# Reshaping a nanobody against a TfoX N-terminal domain-containing protein

The target was a TfoX N-terminal domain-containing protein from Actinomycetospora: MGAEESFEALATEQLAVPGVTRRSMFGRDTLLVDGHPYAFRDGERVTLKHPAAGELVAAGRGVVPVMGSRAMRGWVAVPLGSSSLSGLAELAAAARGHLAS

The starting binder was a 116-residue nanobody: EVQLVESGGGLVQAGGSLRLSCAASGSTFDDFMAGWYRQAPGKQRVVVASIFLGDMTDYSNSVKGRFTISRDNAKNTVYLQMNSLKPEDTAVYYCWLDGEDGSDYWGQGTQVTVSS

In silico complex, binder last:
């Protein structure tokens, strides 16, 4: 499954959750919960705010995303095409739980 | 420890302008993700403006064209210039910063009141 198809499947699943919206931010396809962004499509990866981002990176499950010269610690970039939808959805749900109140 | 201090709020007549400031203290940031949120009485806090690395900005439709977010990395400060203010802009305004440790940081809030 290609990266575009993988992100579309994830977005469809996430939009079924109350409070989740989708819009373009900074030219990137973005999922938000109660107005707060928690997932960005970044080419072949999805960049997710995650409470265990450091552990996921250390375990080889993703990489620290970089924007300009700055590493975005607290976020993890996970490959779309090689990840299962259920795995991506679980990571995205954890991101939402971290941000939502 | 990262701490955020907002300033610049107050009472202003409709059509007027205010400039909010948010100074961060703690570790030095070259580029950081920050935003301004607002909370009107009885409503949820919602994003109004965001700024990311490389001066990439995004605005809610309700403020686009009237509000401008900017930053000064040397002063470790993010600003919100609010022009053409309307009574519906009345809210407590919070700055938000995405921390390197994975935590979100919020300021104490500054009240903006726009009279008709």
């Amino acid at each position: 499954m290609g990266a575009e198809e993988s992100f579309e499947a994830l977005a469809t699943e996430q939009l079924a959750v109350p409070g989740v919206t989708r819009r373009s931010m900074f030219g990137r396809d973005t999922l938000l919960v109660d107005g707060h962004p928690y997932a960005f499509r970044d080419g072949e990866r999805v960049t997710l705010k995650h409470p265990a981002a450091g552990e996921l990176v250390a375990a080889g499950r993703g990489v620290v995303p970089v924007m300009g010269s700055r590493a975005m610690r607290g976020w993890v970039a996970v490959p779309l095409g090689s990840s299962s939808l259920s795995g991506l959805a679980e990571l995205a749900a954890a991101a939402r739980g971290h941000l939502a109140s | 420890e990262v701490q955020l201090v907002e300033s610049g709020g107050g009472l202003v007549q409709a059509g007027g302008s205010l400039r909010l400031s948010c100074a961060a203290s703690g570790s030095t940031f070259d580029d950081f993700m920050a935003g301004w949120y607002r909370q009107a009485p009885g409503k949820q806090r919602v994003v109004v403006a965001s700024i990311f690395l490389g001066d990439m900005t995004d605005y809610s439709n309700s403020v686009k064209g009237r509000f401008t977010i900017s930053r000064d990395n040397a002063k470790n400060t993010v600003y919100l210039q609010m022009n053409s203010l309307k009574p519906e802009d009345t809210a407590v305004y919070y700055c938000w910063l995405d921390g390197e440790d994975g935590s979100d940081y919020w300021g104490q809030g500054t009240q903006v009141t726009v009279s008709s």

The site spanned the target's Arg23 to Phe26, Asp34 to Pro37, Lys49, and a stretch from Met67 to Trp75, mostly strands and loops. Numbering runs sequentially along each chain, with no antibody scheme. Every structure and binding outcome here was computed rather than measured. Each variant was built on the best design so far, which we call the baseline.

## 1. Met56→Ser and Asp98→Glu

Introducing Met56→Ser and Asp98→Glu increased the binder's predicted affinity. In CDR3, Glu98 kept the aspartate's salt bridge to target Lys49 and hydrogen bond to Trp75, and its longer chain also packed against both. In CDR2, Ser56 gave up most of the methionine's contact with target Phe26, but binder Ser50 now engaged that residue. Either substitution could have been responsible, and both entered the baseline.

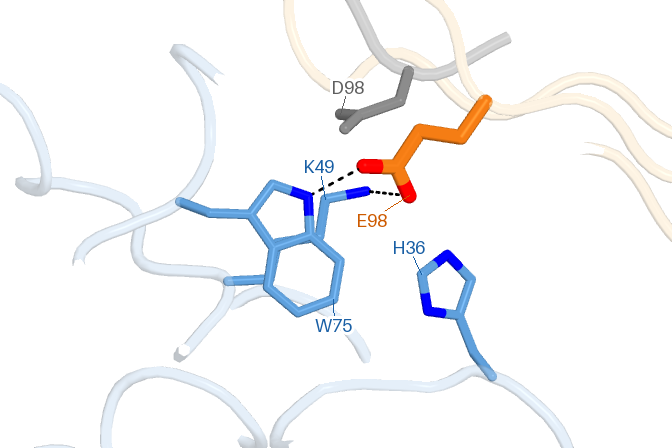
Asp98→Glu is shown with the old side chain in gray, the new in orange, and target His36, Lys49 and Trp75 in blue. Each close-up shows one of several predicted models, with close polar atoms joined by dashes; the discussion ignores those that don't recur across predictions.

## 2. Phe32→Asp and Asp58→Thr

The Phe32→Asp, Asp58→Thr variant was predicted to bind far more weakly than the baseline, and no reliable complex emerged. Phe32, in CDR1, had made no lasting contact. Asp58, in CDR2, had lain along target Ser24 to Gly27, hydrogen-bonding at both ends. A branched, neutral threonine may not have sustained that arrangement, though the new charge at 32 could also have mattered.

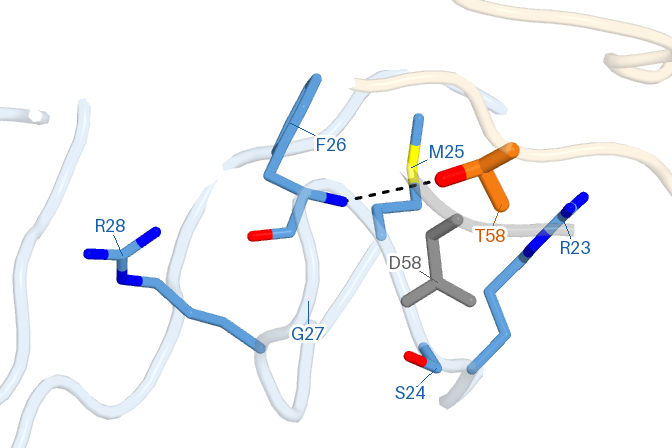
Asp58→Thr is shown beside target Arg23 to Arg28.

## 3. Asp31→Asn and Ser56→Trp

With Asp31→Asn and Ser56→Trp, the binder was expected to associate less readily than the baseline. Position 31 only grazed target Arg70 either way. Trp56 did pack against target Phe26, but binder Ser50 lost its hydrogen bond to that residue's backbone, and binder Met33 and Val47 lost packing contacts. The large ring may have gained its contact at its neighbors' expense.

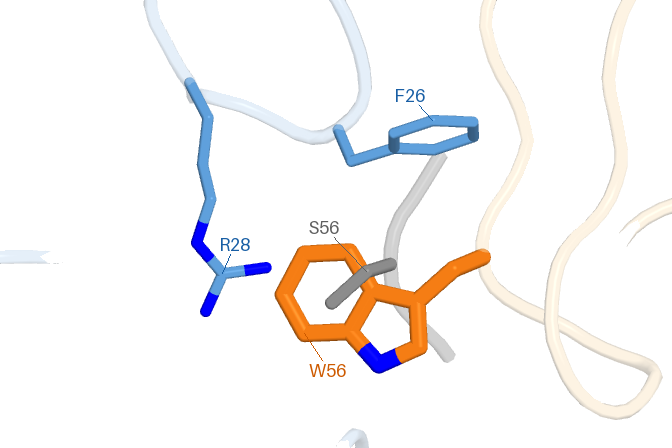
Ser56→Trp is shown with target Phe26 and Arg28.

## 4. Phe32→Met and Phe52→Met

Next came Phe32→Met and Phe52→Met, and modelled binding rose. Position 32 still had no steady partner. In CDR2, Met52 retained the ring's contacts with target Phe26 and Met67 and exchanged Met72 for Phe40. A flexible chain may have fitted this hydrophobic patch more comfortably, although the two substitutions were not separated. Both were carried forward.

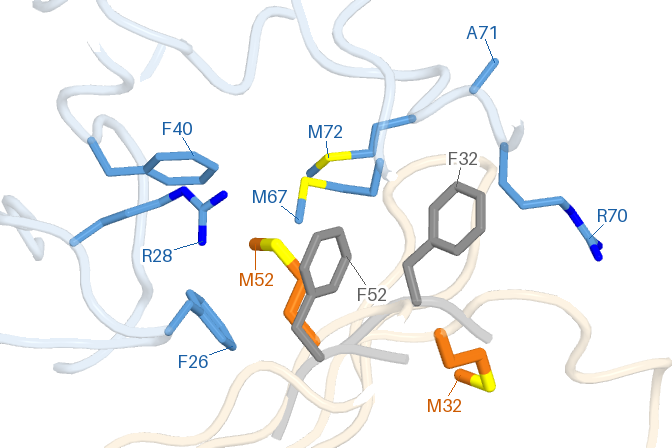
Phe52→Met and Phe32→Met are shown near target Phe26, Phe40, Met67 and Met72.

## 5. Met52→Leu and Asp104→Leu

Introducing Met52→Leu and Asp104→Leu decreased predicted affinity. Leu52 held target Phe26 and Met67 but no longer reached Phe40. In CDR3, Leu104 traded a hydrogen bond to target His36 and a salt bridge to Lys49 for packing against Lys49 and Leu99. Binder Met33 and Tyr37 also lost contacts. In this setting, the new packing apparently did not repay those losses.

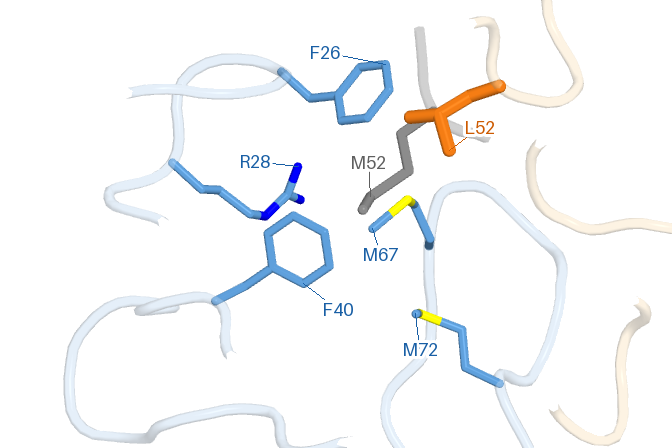
Met52→Leu is shown with target Phe26, Phe40, Met67 and Met72.

## 6. Asp31→Glu, Ser50→Gly, Met52→Arg and Asp58→Asn

The variant carrying Asp31→Glu, Ser50→Gly, Met52→Arg and Asp58→Asn was a far weaker binder by prediction, with no dependable placement on the target. Asp31 had formed a salt bridge with target Arg70, and the other three residues had all touched Phe26. Removing a side chain, putting a charge into a hydrophobic patch and neutralizing Asp58 were each plausible causes.

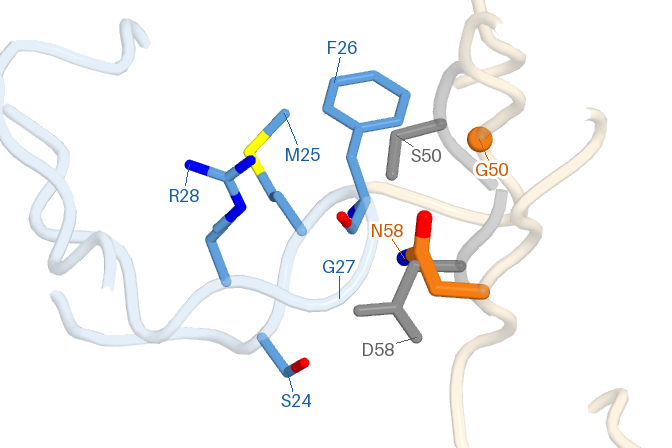
Asp58→Asn and Ser50→Gly are shown beside target Ser24 to Arg28.

## 7. Glu100→Phe and Ser103→Lys

With Glu100→Phe and Ser103→Lys, both in CDR3, the binder was expected to associate less readily. Phe100 kept the backbone hydrogen bond to target Arg73 and added packing against Arg70 and Met72, while binder Met33 lost its hold on target Phe26, Met72 and Trp75. Lys103 found no steady partner. Both substitutions made the loop more positive beside a basic surface, which may have hurt.

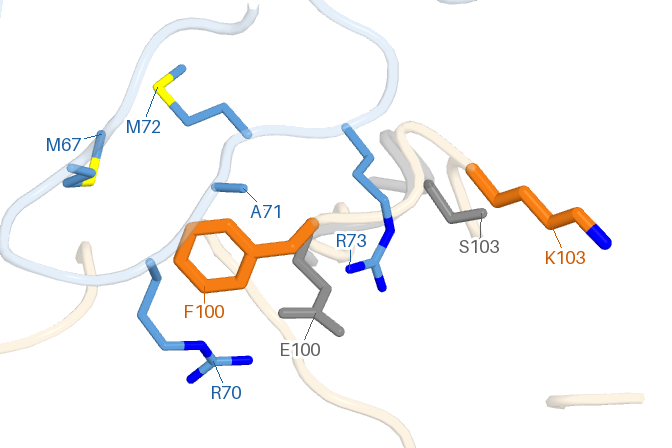
Glu100→Phe and Ser103→Lys are shown near target Met67 and Arg70 to Arg73.

## 8. Phe29→Ser, Met52→Leu, Gly54→Asp and Glu100→Phe

Phe29→Ser, Met52→Leu, Gly54→Asp and Glu100→Phe were tried together, and modelled binding rose. The nanobody shifted on the target. Phe100 now packed against target Met67, Arg70 and Met72, with backbone hydrogen bonds to Arg73 and Gly74. Leu52 again held Phe26 and Met67, and binder Asp58 gained a salt bridge to target Arg23. Ser29 only brushed Arg70, and Asp54 had no lasting contact.

Leu52 and Phe100 had each appeared in a weaker-ranked variant, so their value probably depended on their companions or on the shifted pose. All four substitutions joined the baseline.

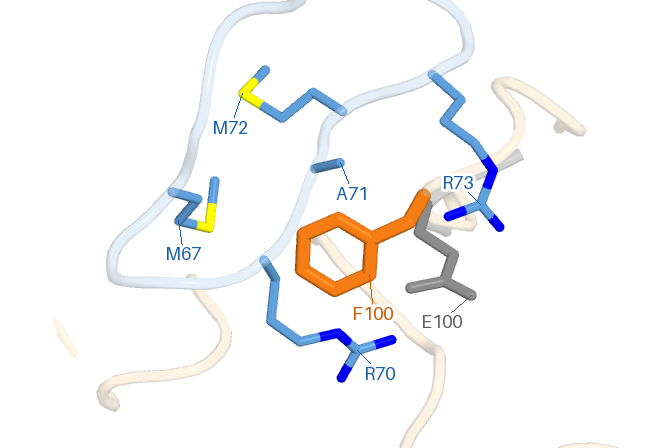
Glu100→Phe is shown with target Met67 and Arg70 to Arg73.

## 9. Phe100→Tyr and Asp101→Gln

Introducing Phe100→Tyr and Asp101→Gln sharply decreased predicted affinity. Tyr100 packed only against target Arg73, having lost both the phenylalanine's packing and its backbone hydrogen bonds. Position 101 stayed at the margin of the interface. The added hydroxyl may have been unwelcome between the target's methionines, though the lost charge at 101 could have contributed.

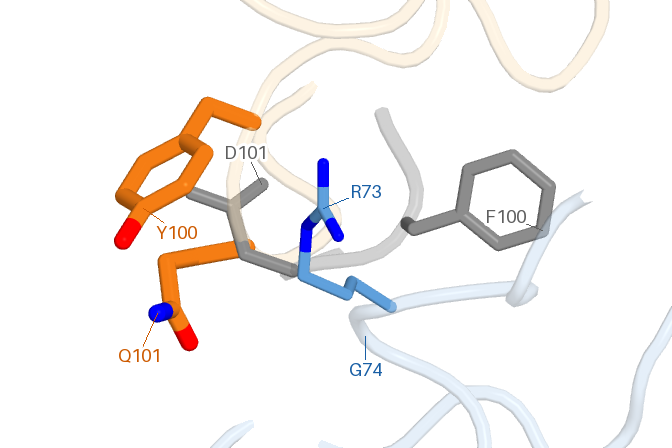
Phe100→Tyr and Asp101→Gln are shown with target Arg73 and Gly74, the old binder laid onto the new pose.

## 10. Ile51→Leu and Leu52→Ser

The Ile51→Leu, Leu52→Ser variant was predicted to be far weaker and could not be placed with confidence. Ile51 had scarcely reached target Phe26, whereas Leu52 had packed against both Phe26 and Met67. The likelier cause was the small, polar serine leaving that patch uncovered.

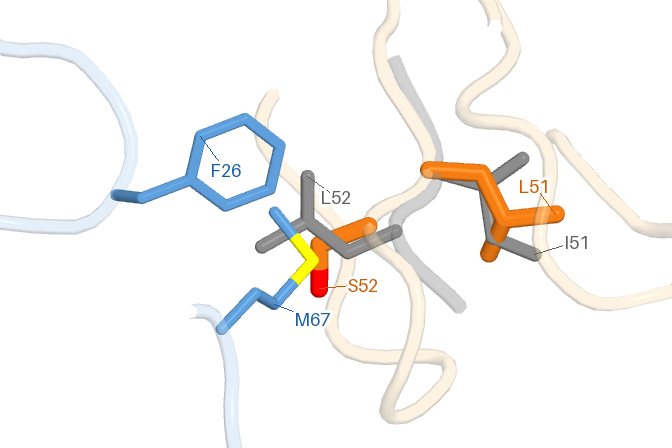
Leu52→Ser and Ile51→Leu are shown with target Phe26 and Met67, the variant laid onto the earlier design's pose.

## 11. Ser50→Val and Leu52→Asp

With Ser50→Val and Leu52→Asp, the binder was expected to associate far less readily, and again no trustworthy complex emerged. Both original residues had packed against target Phe26. Aspartate is about leucine's size, but burying its charge against Phe26 and Met67 would be costly. Valine might also have crowded the space that serine had occupied.

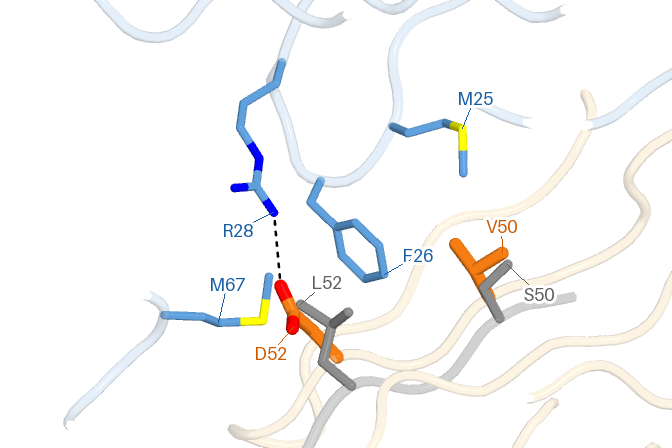
Leu52→Asp and Ser50→Val are shown with target Met25, Phe26, Arg28 and Met67.

## 12. Leu53→Phe and Asp104→Leu

Then came Leu53→Phe and Asp104→Leu, and modelled binding rose steeply. In CDR2, Phe53 packed against target Met67 and Arg70, which leucine had only skimmed. Leu104 gave up the salt bridge to target Lys49 and settled against His36, a different partner from those it had found in variant 5. The binder's framework also gained hydrogen bonds, from Tyr37 to target His36 and from Arg45 to the backbone of target Asp34.

Closer packing on both sides of the site could explain the gain, but neither substitution was tested alone. Both were kept.

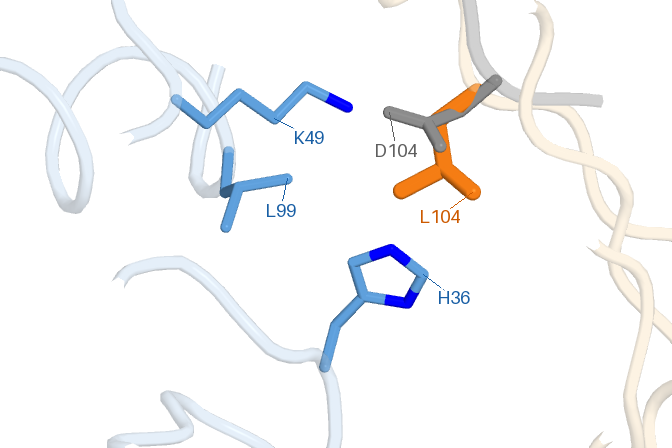
Asp104→Leu is shown with target His36, Lys49 and Leu99.

## 13. Phe100→Gln and Leu104→Asp

Introducing Phe100→Gln and Leu104→Asp greatly decreased predicted affinity. Gln100 hydrogen-bonded to the backbone of target Ala71 but lost the ring's packing against Met67, Arg70 and Met72. Asp104 likewise replaced packing on target His36 with a hydrogen bond, and the newly gained framework bonds disappeared. Polar contacts seemed a poor exchange for nonpolar ones at one or both positions.

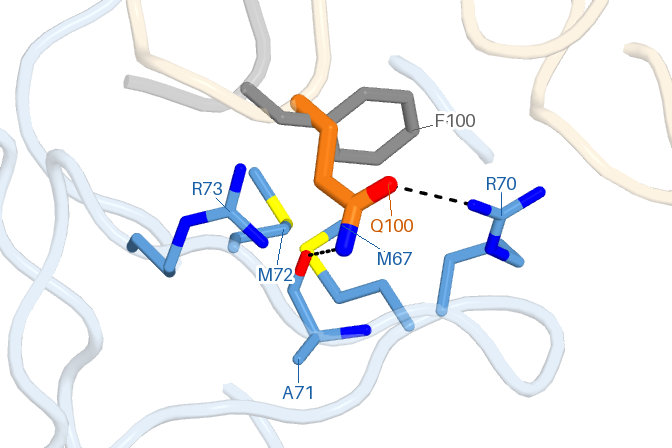
Phe100→Gln is shown with target Met67 and Arg70 to Arg73.

## 14. Ser56→Met, Trp96→Thr, Asp101→Val and Gly102→Asp

The variant with Ser56→Met, Trp96→Thr, Asp101→Val and Gly102→Asp was far weaker by prediction and had no convincing bound arrangement. Ser56 had touched target Phe26, while Asp101 had been peripheral. In CDR3, Trp96 had packed against target His36, and the Gly102 backbone had hydrogen-bonded to Lys49. Losing the large ring or the glycine's flexibility may have disrupted the loop, but the cause could not be singled out.

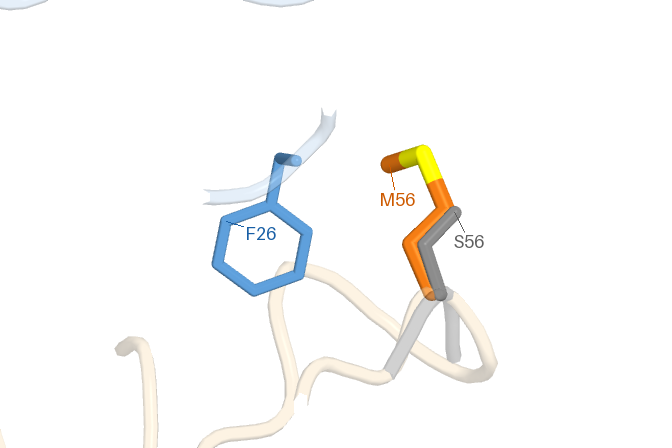
Ser56→Met is shown with target Phe26, the variant laid onto the earlier design's pose.

## 15. Asp58→Val and Leu104→Tyr

With Asp58→Val and Leu104→Tyr, the binder was expected to associate far less readily, and its position was uncertain. Valine's side chain could supply neither the aspartate's salt bridge to target Arg23 nor a hydrogen bond to the Phe26 backbone. Tyrosine may also have been too bulky where Leu104 had met target His36.

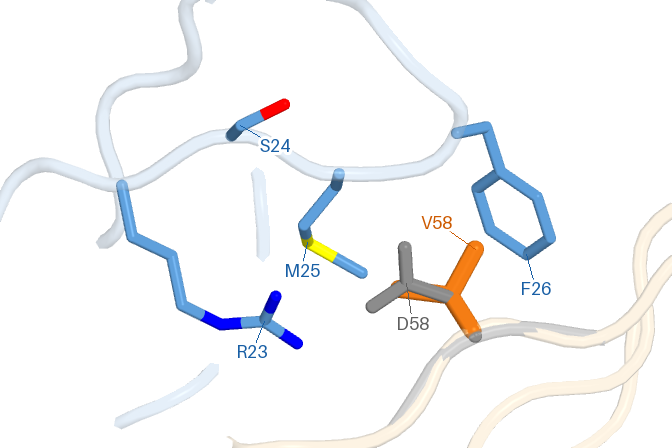
Asp58→Val is shown with target Arg23 to Phe26, the variant laid onto the earlier design's pose.

## 16. Ser50→Asn and Phe53→Gly

Ser50→Asn and Phe53→Gly were tried, and modelled binding dropped steeply, leaving no credible complex. Glycine removed the ring that had covered target Met67 and Arg70, while asparagine put a larger polar group where serine had touched Phe26. Either could have unsettled CDR2.

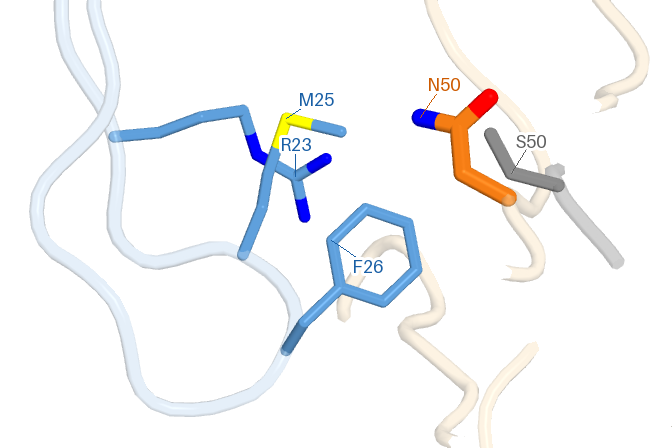
Ser50→Asn is shown with target Arg23, Met25 and Phe26.

## What the predictions favored

The best design was variant 12, which combined the substitutions of variants 1, 4, 8 and 12. It had a confidently modelled interface and was predicted to bind far better than the starting nanobody.

Its sequence was: EVQLVESGGGLVQAGGSLRLSCAASGSTSDDMMAGWYRQAPGKQRVVVASILFDDSTDYSNSVKGRFTISRDNAKNTVYLQMNSLKPEDTAVYYCWLEGFDGSLYWGQGTQVTVSS

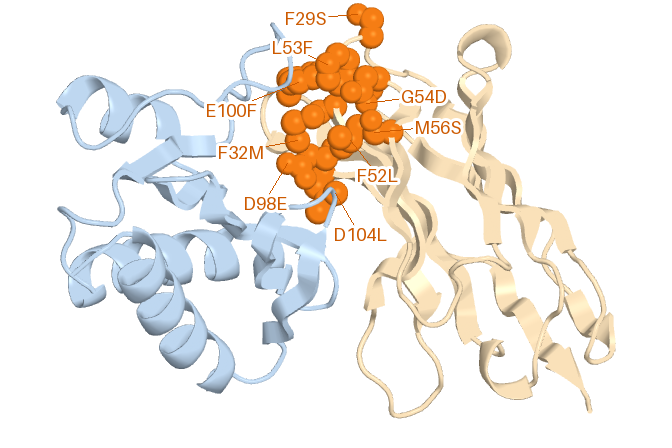
The whole final complex is shown with the target in pale blue, the binder in pale orange, and side chains that differ from the start as orange spheres.

Above all, the predictions favored hydrophobic cover for the target's Phe26, Met67 and Met72 and the neighboring Arg70. The binder supplied this with Leu52, Phe53 and Phe100, assisted by Met32, while small serines at 50 and 56 sat against Phe26. At target His36, the favored design offered Trp96 and Leu104 for packing and Tyr37 for a hydrogen bond.

Around that core, the predictions favored acids facing the target's basic residues: binder Asp58 at Arg23, Glu98 at Lys49, and Asp30, never itself varied, at Arg70 and Arg73. The CDR3 backbone added hydrogen bonds at positions 100 and 102.

The changes to avoid, by these predictions, were polar or charged residues at 52, tyrosine or glutamine in place of Phe100, glycine at 53, larger residues at 56, and replacements for Ser50, Asp58 or Trp96. Every variant changed several residues, so these preferences are inferences from combinations, and Leu52, Phe100 and Leu104 each appeared in both favored and disfavored designs.